# Refining a nanobody against ribosomal protein eL31

The target was archaeal eL31, a protein of the large ribosomal subunit. Its binding site lay mostly on β-strands, where a glutamate-rich N-terminal segment adjoined a hydrophobic patch, with helical residues at the edge.

Target sequence: MEETEDITEERTYTVPLAKAYLRPPNKRARRAITLLKQFFARHMKPEELIILPEVNEYIFERGMVKPPRKVKIRATKSLEGVVTLYLTY

Starting nanobody (VHH) sequence: QVQLVESGGGLVQAGGSLRLSCAASGSISSRYTSGWYRQAPGKQRELVATIQADGDTDYADSVKGRFTISRDNAKNTVYLQMNSLKPEDTAVYYCRHRVPLREYILSYWGQGTQVTVSS

Modelled complex:
């Protein structure tokens, strides 16, 4: 069965990721992803979280050692509580 | 269009294992995410496991360490390996695929497969 899930909320955030640099170099990009997830858990309280591949690609663009210190995200929340993270600039 | 067909359910004794499959018929965007949900009689449907387009997984606390979600992109098939099954796992299990688009999420559901765990 096919259906569409309507978006009920949309917000744009600049998410600070610099705290990822407190981890050993080879773990920084994974930490940046964790910080991103924690940020949206606090701010939008998702029932489910979807991180689109372009967000991951941006965070890993310069390898595991040099994630970006911030990322601009378009976040949508559906009626079912699904938060989806899109890369924006 | 796209149809999702679950299989692999059945009757199993507690402590046993089952592997559920969710095969997509038709063409789906290569960037879908998937989840397994379950609904026991008289209860609300609950999320069991998810797998993101990049392969990242997440699990409900009640199944962590016992269930594993995986995906075979070549076959457009998502699996749920269920080990150490308990009577509390008895439910109809549904797979769901999501394709997030710019202004909405395109979502597909399977018809469900029964899992019954006897003591």
């Amino acid at each position: 069965m096919e259906e569409t899930e309507d978006i009920t909320e949309e917000r744009t955030y600049t998410v600070p990721l610099a705290k990822a640099y407190l981890r050993p170099p080879n773990k920084r990009a994974r930490r940046a992803i964790t910080l991103l997830k924690q940020f949206f858990a606090r701010h939008m309280k998702p029932e489910e979280l979807i991180i689109l591949p372009e967000v991951n690609e941006y965070i890993f663009e310069r390898g595991m050692v040099k994630p970006p210190r911030k990322v601009k995200i378009r976040a949508t929340k559906s009626l079912e509580g699904v938060v989806t993270l899109y890369l924006t600039y | 269009q796209v149809q999702l067909v679950e299989s692999g359910g059945g009757l199993v004794q507690a402590g046993g294992s089952l592997r559920l499959s969710c095969a997509a018929s038709g063409s789906i965007s290569s960037r879908y995410t998937s989840g397994w949900y379950r609904q026991a009689p008289g209860k609300q449907r609950e999320l069991v496991a998810t797998i993101q387009a990049d392969g990242d997984t997440d699990y409900a606390d009640s199944v962590k360490g016992r269930f594993t979600i995986s995906r075979d992109n070549a076959k457009n098939t998502v699996y749920l390996q269920m080990n150490s099954l308990k009577p509390e796992d008895t439910a109809v299990y549904y797979c769901r695929h999501r394709v997030p688009l710019r202004e909405y999420i395109l979502s597909y559901w399977g018809q469900g497969t029964q899992v019954t765990v006897s003591s």

Every structure and binding outcome described here was computed, not measured. Residues are numbered sequentially along each chain, not by an antibody scheme. Each step made substitutions in the current lead, the best nanobody design up to that point.

## Step 1: Q52I

In CDR2, Q52 hydrogen-bonded to the backbone of target L49 and I51. With isoleucine in its place, the modelled interaction became much weaker, and the starting design was kept. The variant could not be placed reliably on the target. An isoleucine side chain cannot form hydrogen bonds, so the substitution probably removed a polar anchor.

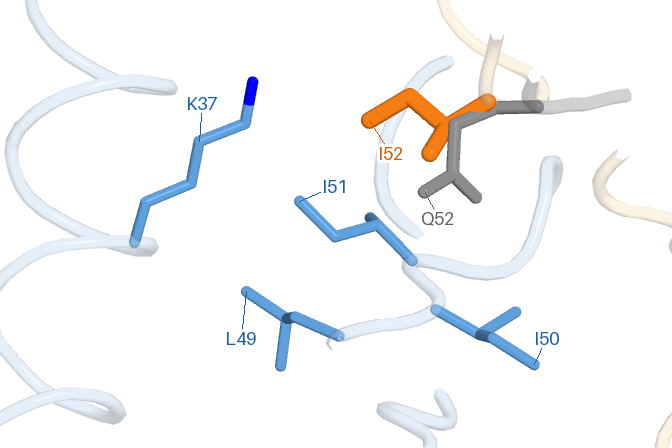
Q52I is shown with the old side chain in gray, the new one in orange, and target K37, L49, I50 and I51 in blue. Here and below, any dashes link polar atoms that lie close in one sampled model; the text follows the consensus of the predictions, so the two can differ.

## Step 2: E103S+Y104N

In CDR3, E103 formed a salt bridge with target R74, and Y104 rested against target T4. The double variant was expected to be a stronger binder and became the current lead. S103 gave up the salt bridge and only grazed target I7, while N104 stayed against T4. These contacts did not explain the gain, although shedding a negative charge may have helped near so acidic a surface.

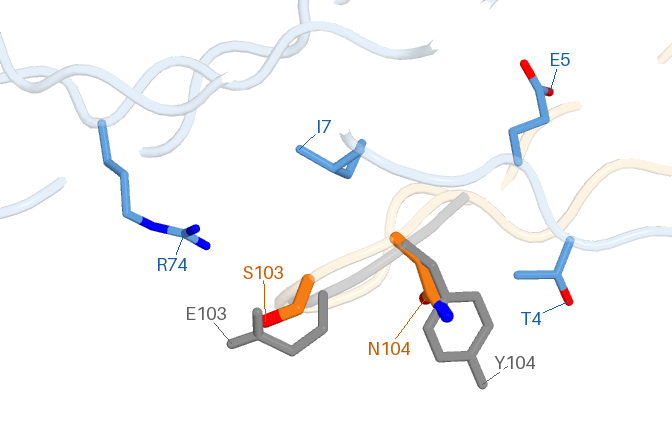
E103S+Y104N is shown with target T4, E5, I7 and R74.

## Step 3: Y108W

Y108, at the end of CDR3, lay against target E2. Tryptophan strengthened the modelled interaction and was carried forward. W108 preserved the packing and added a hydrogen bond to E2. Its indole probably suited this glutamate by offering both a broad face and an NH donor.

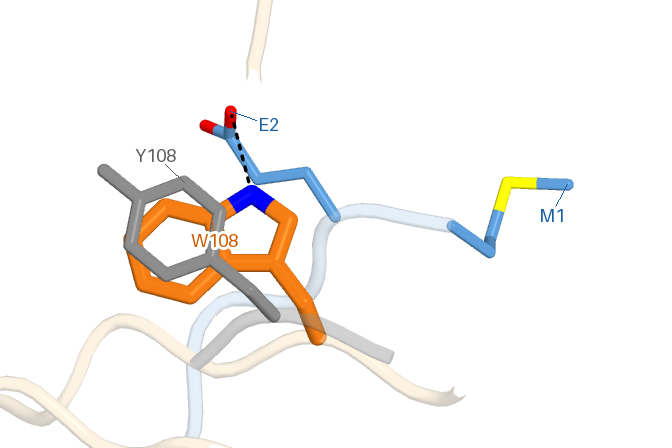
Y108W appears beside target M1 and E2.

## Step 4: R31Y+W108Y

In the current lead, R31 of CDR1 contacted target P53 and formed a salt bridge with target E54, while W108 held target E2. Placing tyrosine at both positions made the modelled interaction much weaker, and neither was kept.

Y31 packed against target I51, L52 and P53 and hydrogen-bonded to the I51 backbone, but the salt bridge was gone. Y108 lacked the hydrogen bond to E2, and framework residues Y37 and L47 lost contact with target E48. The new local contacts apparently could not repay losses spread across the interface.

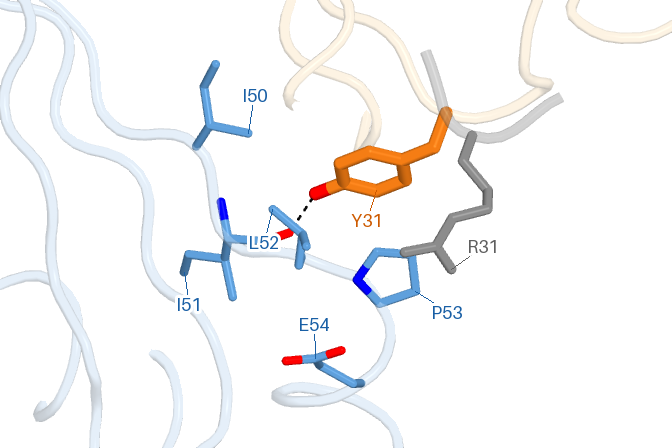
R31Y is drawn with target I50, I51, L52, P53 and E54.

## Step 5: T33I+S107H

T33 of CDR1 sat against target I50. S107 of CDR3 paired its backbone with that of target E3 and hydrogen-bonded to target E5. This variant was expected to be a far weaker binder and was discarded. No dependable binding geometry emerged. Either larger side chain might have crowded a close-fitting position, but their effects could not be separated.

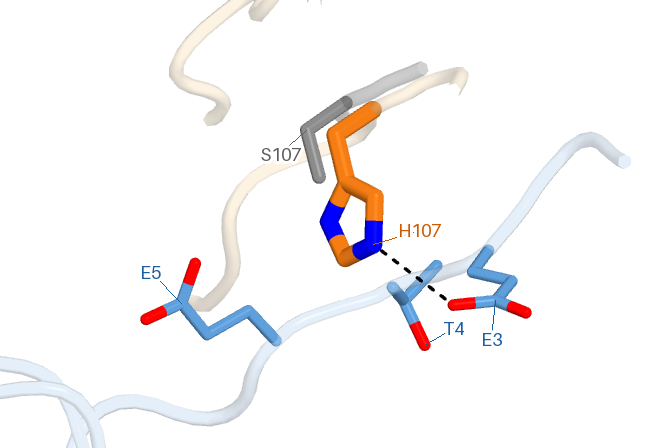
S107H is shown near target E3, T4 and E5.

## Step 6: I105V+L106F

I105 of CDR3 made a backbone-to-backbone hydrogen bond with target E5 and packed against E5 and V82. Its neighbour L106 only brushed target E2, E3 and T4. The modelled interaction weakened sharply, leaving the current lead unchanged. Without a trustworthy model of the complex, the cause remained uncertain: valine may have left a gap, or phenylalanine may have fitted poorly beside the acidic strand.

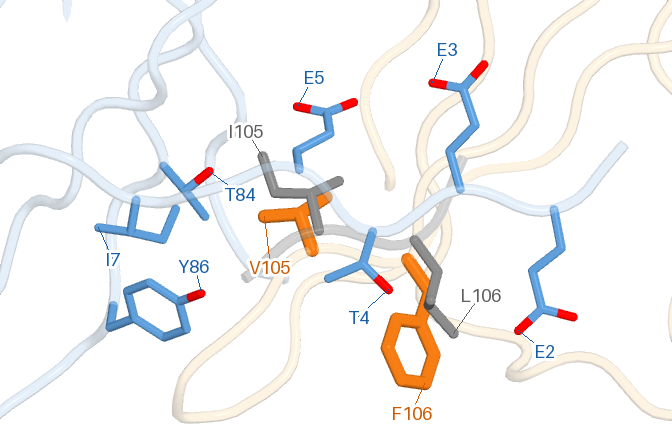
I105V+L106F appears with target E2 through E5, I7, T84 and Y86.

## Step 7: R31Y+S107D

These substitutions replaced R31, the partner of target P53 and E54, and S107, which hydrogen-bonded to target E3 and E5. A much weaker binder was expected, and the pair was dropped. The prediction did not settle on a credible arrangement. Removing a positive charge and adding a negative one, each beside target glutamates, plausibly worsened the electrostatics.

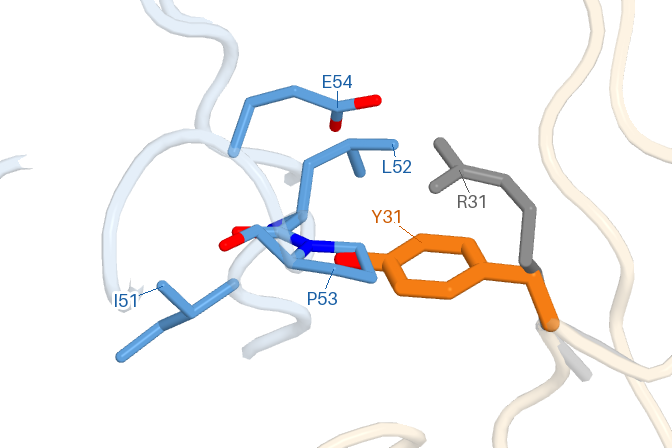
R31Y is shown with target I51, L52, P53 and E54, with the variant superimposed on the earlier design's pose.

## Step 8: R98Y+S107T

R98 of CDR3 formed salt bridges with target E5, E48 and E80 and packed against E5 and I50. S107 held target E3 and E5. Changing both greatly weakened the modelled interaction, so the current lead stood. The variant's position on the target was unresolved. Tyrosine could not balance the clustered negative charges, a likely cost, though the extra methyl group of threonine may also have interfered.

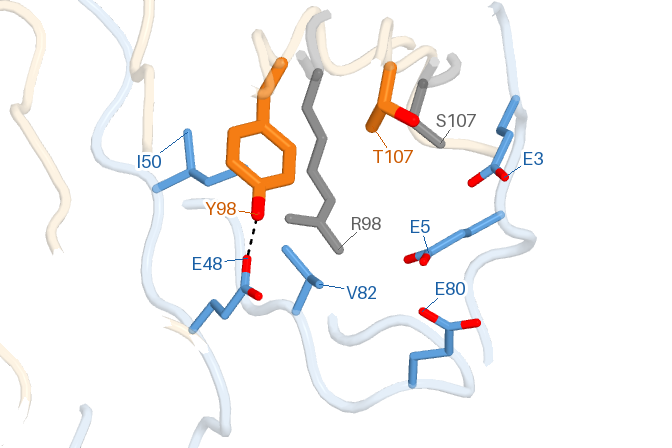
R98Y+S107T is drawn among target E3, E5, E48, I50, E80 and V82.

## Step 9: R102G+L106F

The backbone of R102 in CDR3 hydrogen-bonded to target R74, while L106 lightly touched the target's N-terminal strand. The resulting design was expected to bind much more weakly and was set aside. Its contacts could not be assigned with confidence. Glycine can make the same backbone bond but may have loosened the loop. L106F, shared with step 6, was also a suspect, although it was not tested alone.

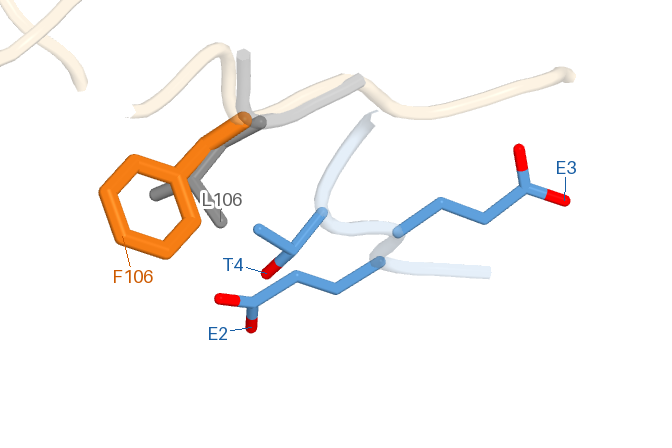
L106F is shown alongside target E2, E3 and T4.

## Step 10: D54S+W108Y

D54 of CDR2 hydrogen-bonded to target N56, and W108 to target E2. The modelled interaction was essentially unchanged, and the current lead was retained. S54 and Y108 each packed against the same partner as before, without the hydrogen bond. Since tryptophan had outperformed tyrosine in step 3, D54S may have offset the reversal, perhaps by removing negative charge.

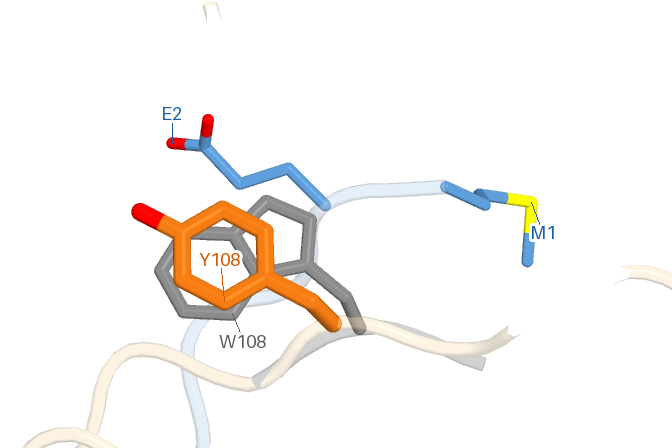
W108Y appears next to target M1 and E2.

## Step 11: R31Y+Q52V

R31 engaged target P53 and E54, and Q52 bound the backbone of target L49 and I51. With both replaced, the modelled interaction grew far weaker, and the variant was rejected.

Y31 retained only the P53 contact, and V52 scarcely reached target E48 and L49. Nanobody Y37 and L47 also lost their packing against E48, and D54 its hydrogen bond to target N56. Removing the polar anchors appeared to disturb the surrounding interface as well.

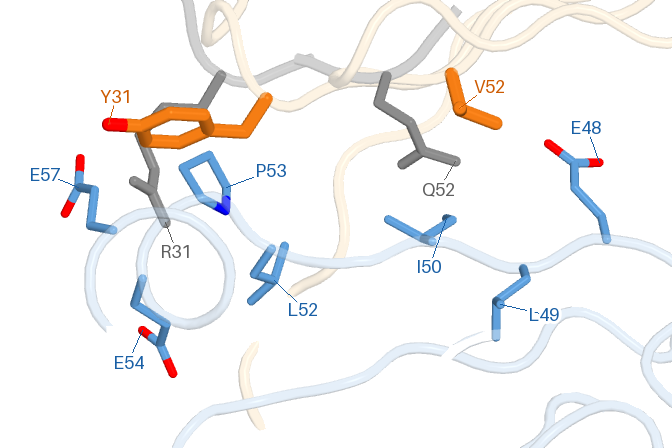
R31Y+Q52V is shown with target E48, L49, I50, L52, P53, E54 and E57.

## Step 12: Q52E+L106A

Here Q52, bonded to the target backbone, was changed together with L106, which skimmed target E2 through T4. The design was expected to be a much weaker binder and went no further. No reliable complex was obtained. Glutamate resembles glutamine in shape but lacks its amide donor and would bring negative charge near target E48. That offered a plausible cause, without excluding a contribution from L106A.

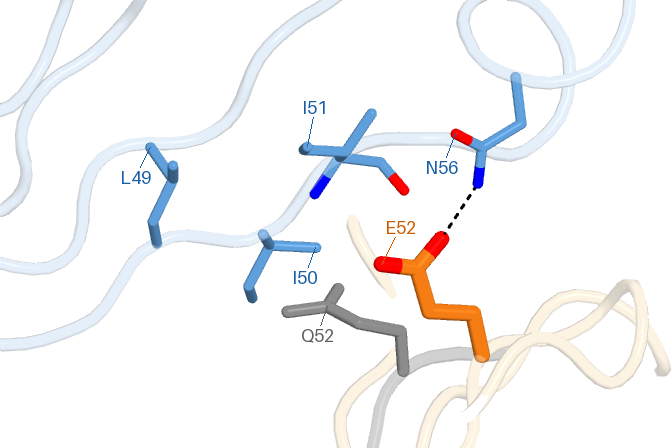
Q52E is drawn beside target L49, I50, I51 and N56.

## Step 13: Q52L+D56N

Within CDR2, Q52 held the backbone of target L49 and I51, and D56 formed a salt bridge with target K37. The substitutions left the modelled interaction much weaker and were not adopted.

L52 made only glancing contact with target L49 through I51, and N56 of the nanobody found no consistent partner. Nanobody T33 and R98 came away from target I50, while D54 lost its bond to target N56. As in step 11, local polar contacts seemed to support their neighbours.

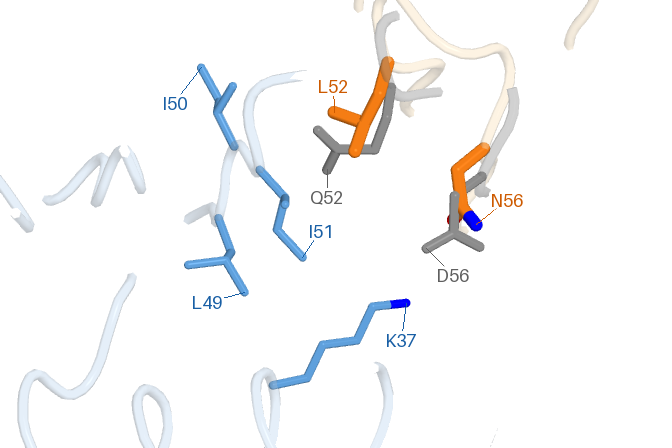
Q52L+D56N appears with target K37, L49, I50 and I51.

## Step 14: R31L

R31, which lay against target P53 and paired with target E54, was now changed alone. The leucine variant was expected to be a weaker binder, so arginine stayed. L31 preserved the packing against P53 but could not form the salt bridge, suggesting that the charge contributed something hydrophobic contact could not replace.

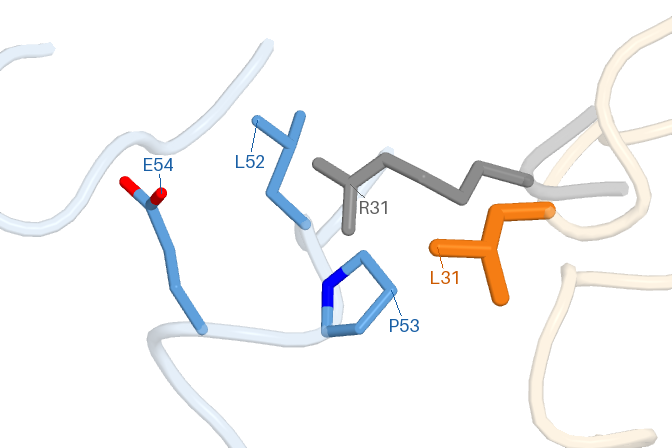
R31L is shown near target L52, P53 and E54.

## Step 15: D54Q+L106K

D54 hydrogen-bonded to target N56, whereas L106 made only marginal contact with target E2, E3 and T4. The modelled interaction became stronger, and this variant took over as the current lead.

K106 packed against E2 and formed a salt bridge with it. Q54 rested against N56 without the hydrogen bond, and nanobody R98 gained contact with target V82. Both substitutions made the nanobody more positive, which probably suited the acidic site, but neither could be credited alone.

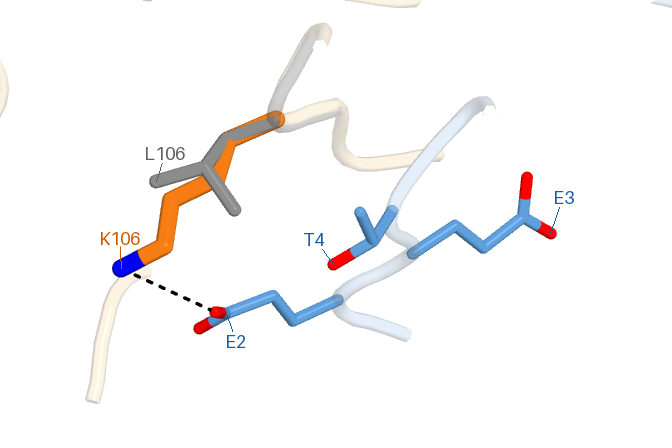
L106K is drawn with target E2, E3 and T4.

## Step 16: Q52Y+W108R

Q52 still bonded to the backbone of target L49 and I51, and W108 both packed against and hydrogen-bonded to target E2. Replacing them gave a design expected to bind far more weakly, and the current lead was kept. The variant had no well-defined placement. Although arginine might have complemented E2, it sacrificed the indole, and tyrosine was possibly too bulky to reproduce the bonds of glutamine.

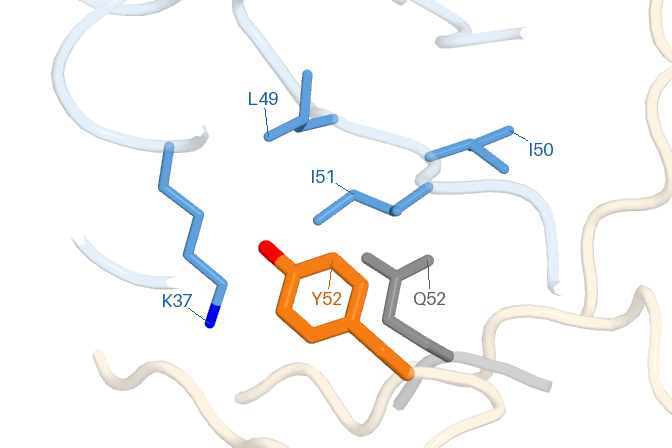
Q52Y appears beside target K37, L49, I50 and I51.

## The final design: D54Q+E103S+Y104N+L106K+Y108W

The best design combined the substitutions from steps 2, 3 and 15. It was expected to be a much stronger binder than the starting nanobody, and its interface was predicted with confidence.

Final sequence: QVQLVESGGGLVQAGGSLRLSCAASGSISSRYTSGWYRQAPGKQRELVATIQAQGDTDYADSVKGRFTISRDNAKNTVYLQMNSLKPEDTAVYYCRHRVPLRSNIKSWWGQGTQVTVSS

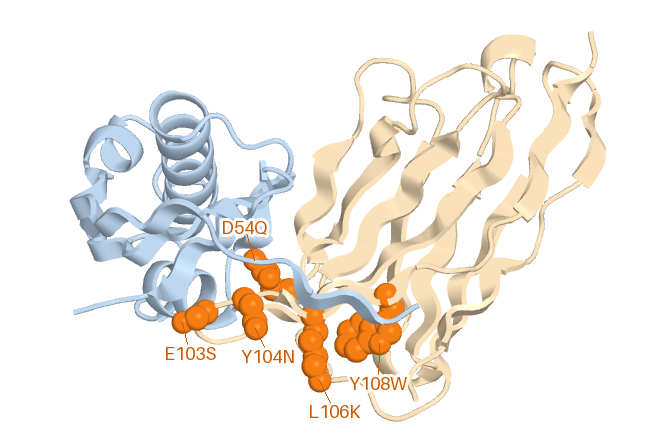
The final complex is shown with the target in pale blue, the nanobody in pale orange, and the side chains that differ from the start as orange spheres.

## What this target wants from a binder

The predictions favored positive side chains facing the target's glutamates: R31 at E54, K106 at E2, and R96 and R98 among E3, E5, E48 and E80. Acidic residues had a place opposite target K37, which paired with nanobody D56 and D58, but were dispensable at positions 54 and 103.

They also favored hydrogen bonds to the target's strand backbone, made by the amide of Q52 and the main chain of I105 and S107. Compact T33 and P100 covered target I50, I105 met target V82, and framework Y37 and L47 contacted target E48. At position 108, tryptophan supplied both packing and a hydrogen bond.

The clearest changes to avoid were replacing Q52 and removing the charge of R31, since each weakened predicted binding even alone. Replacing S107, removing the charge of R98 and placing phenylalanine at position 106 also accompanied large predicted losses, although that evidence came only from paired substitutions.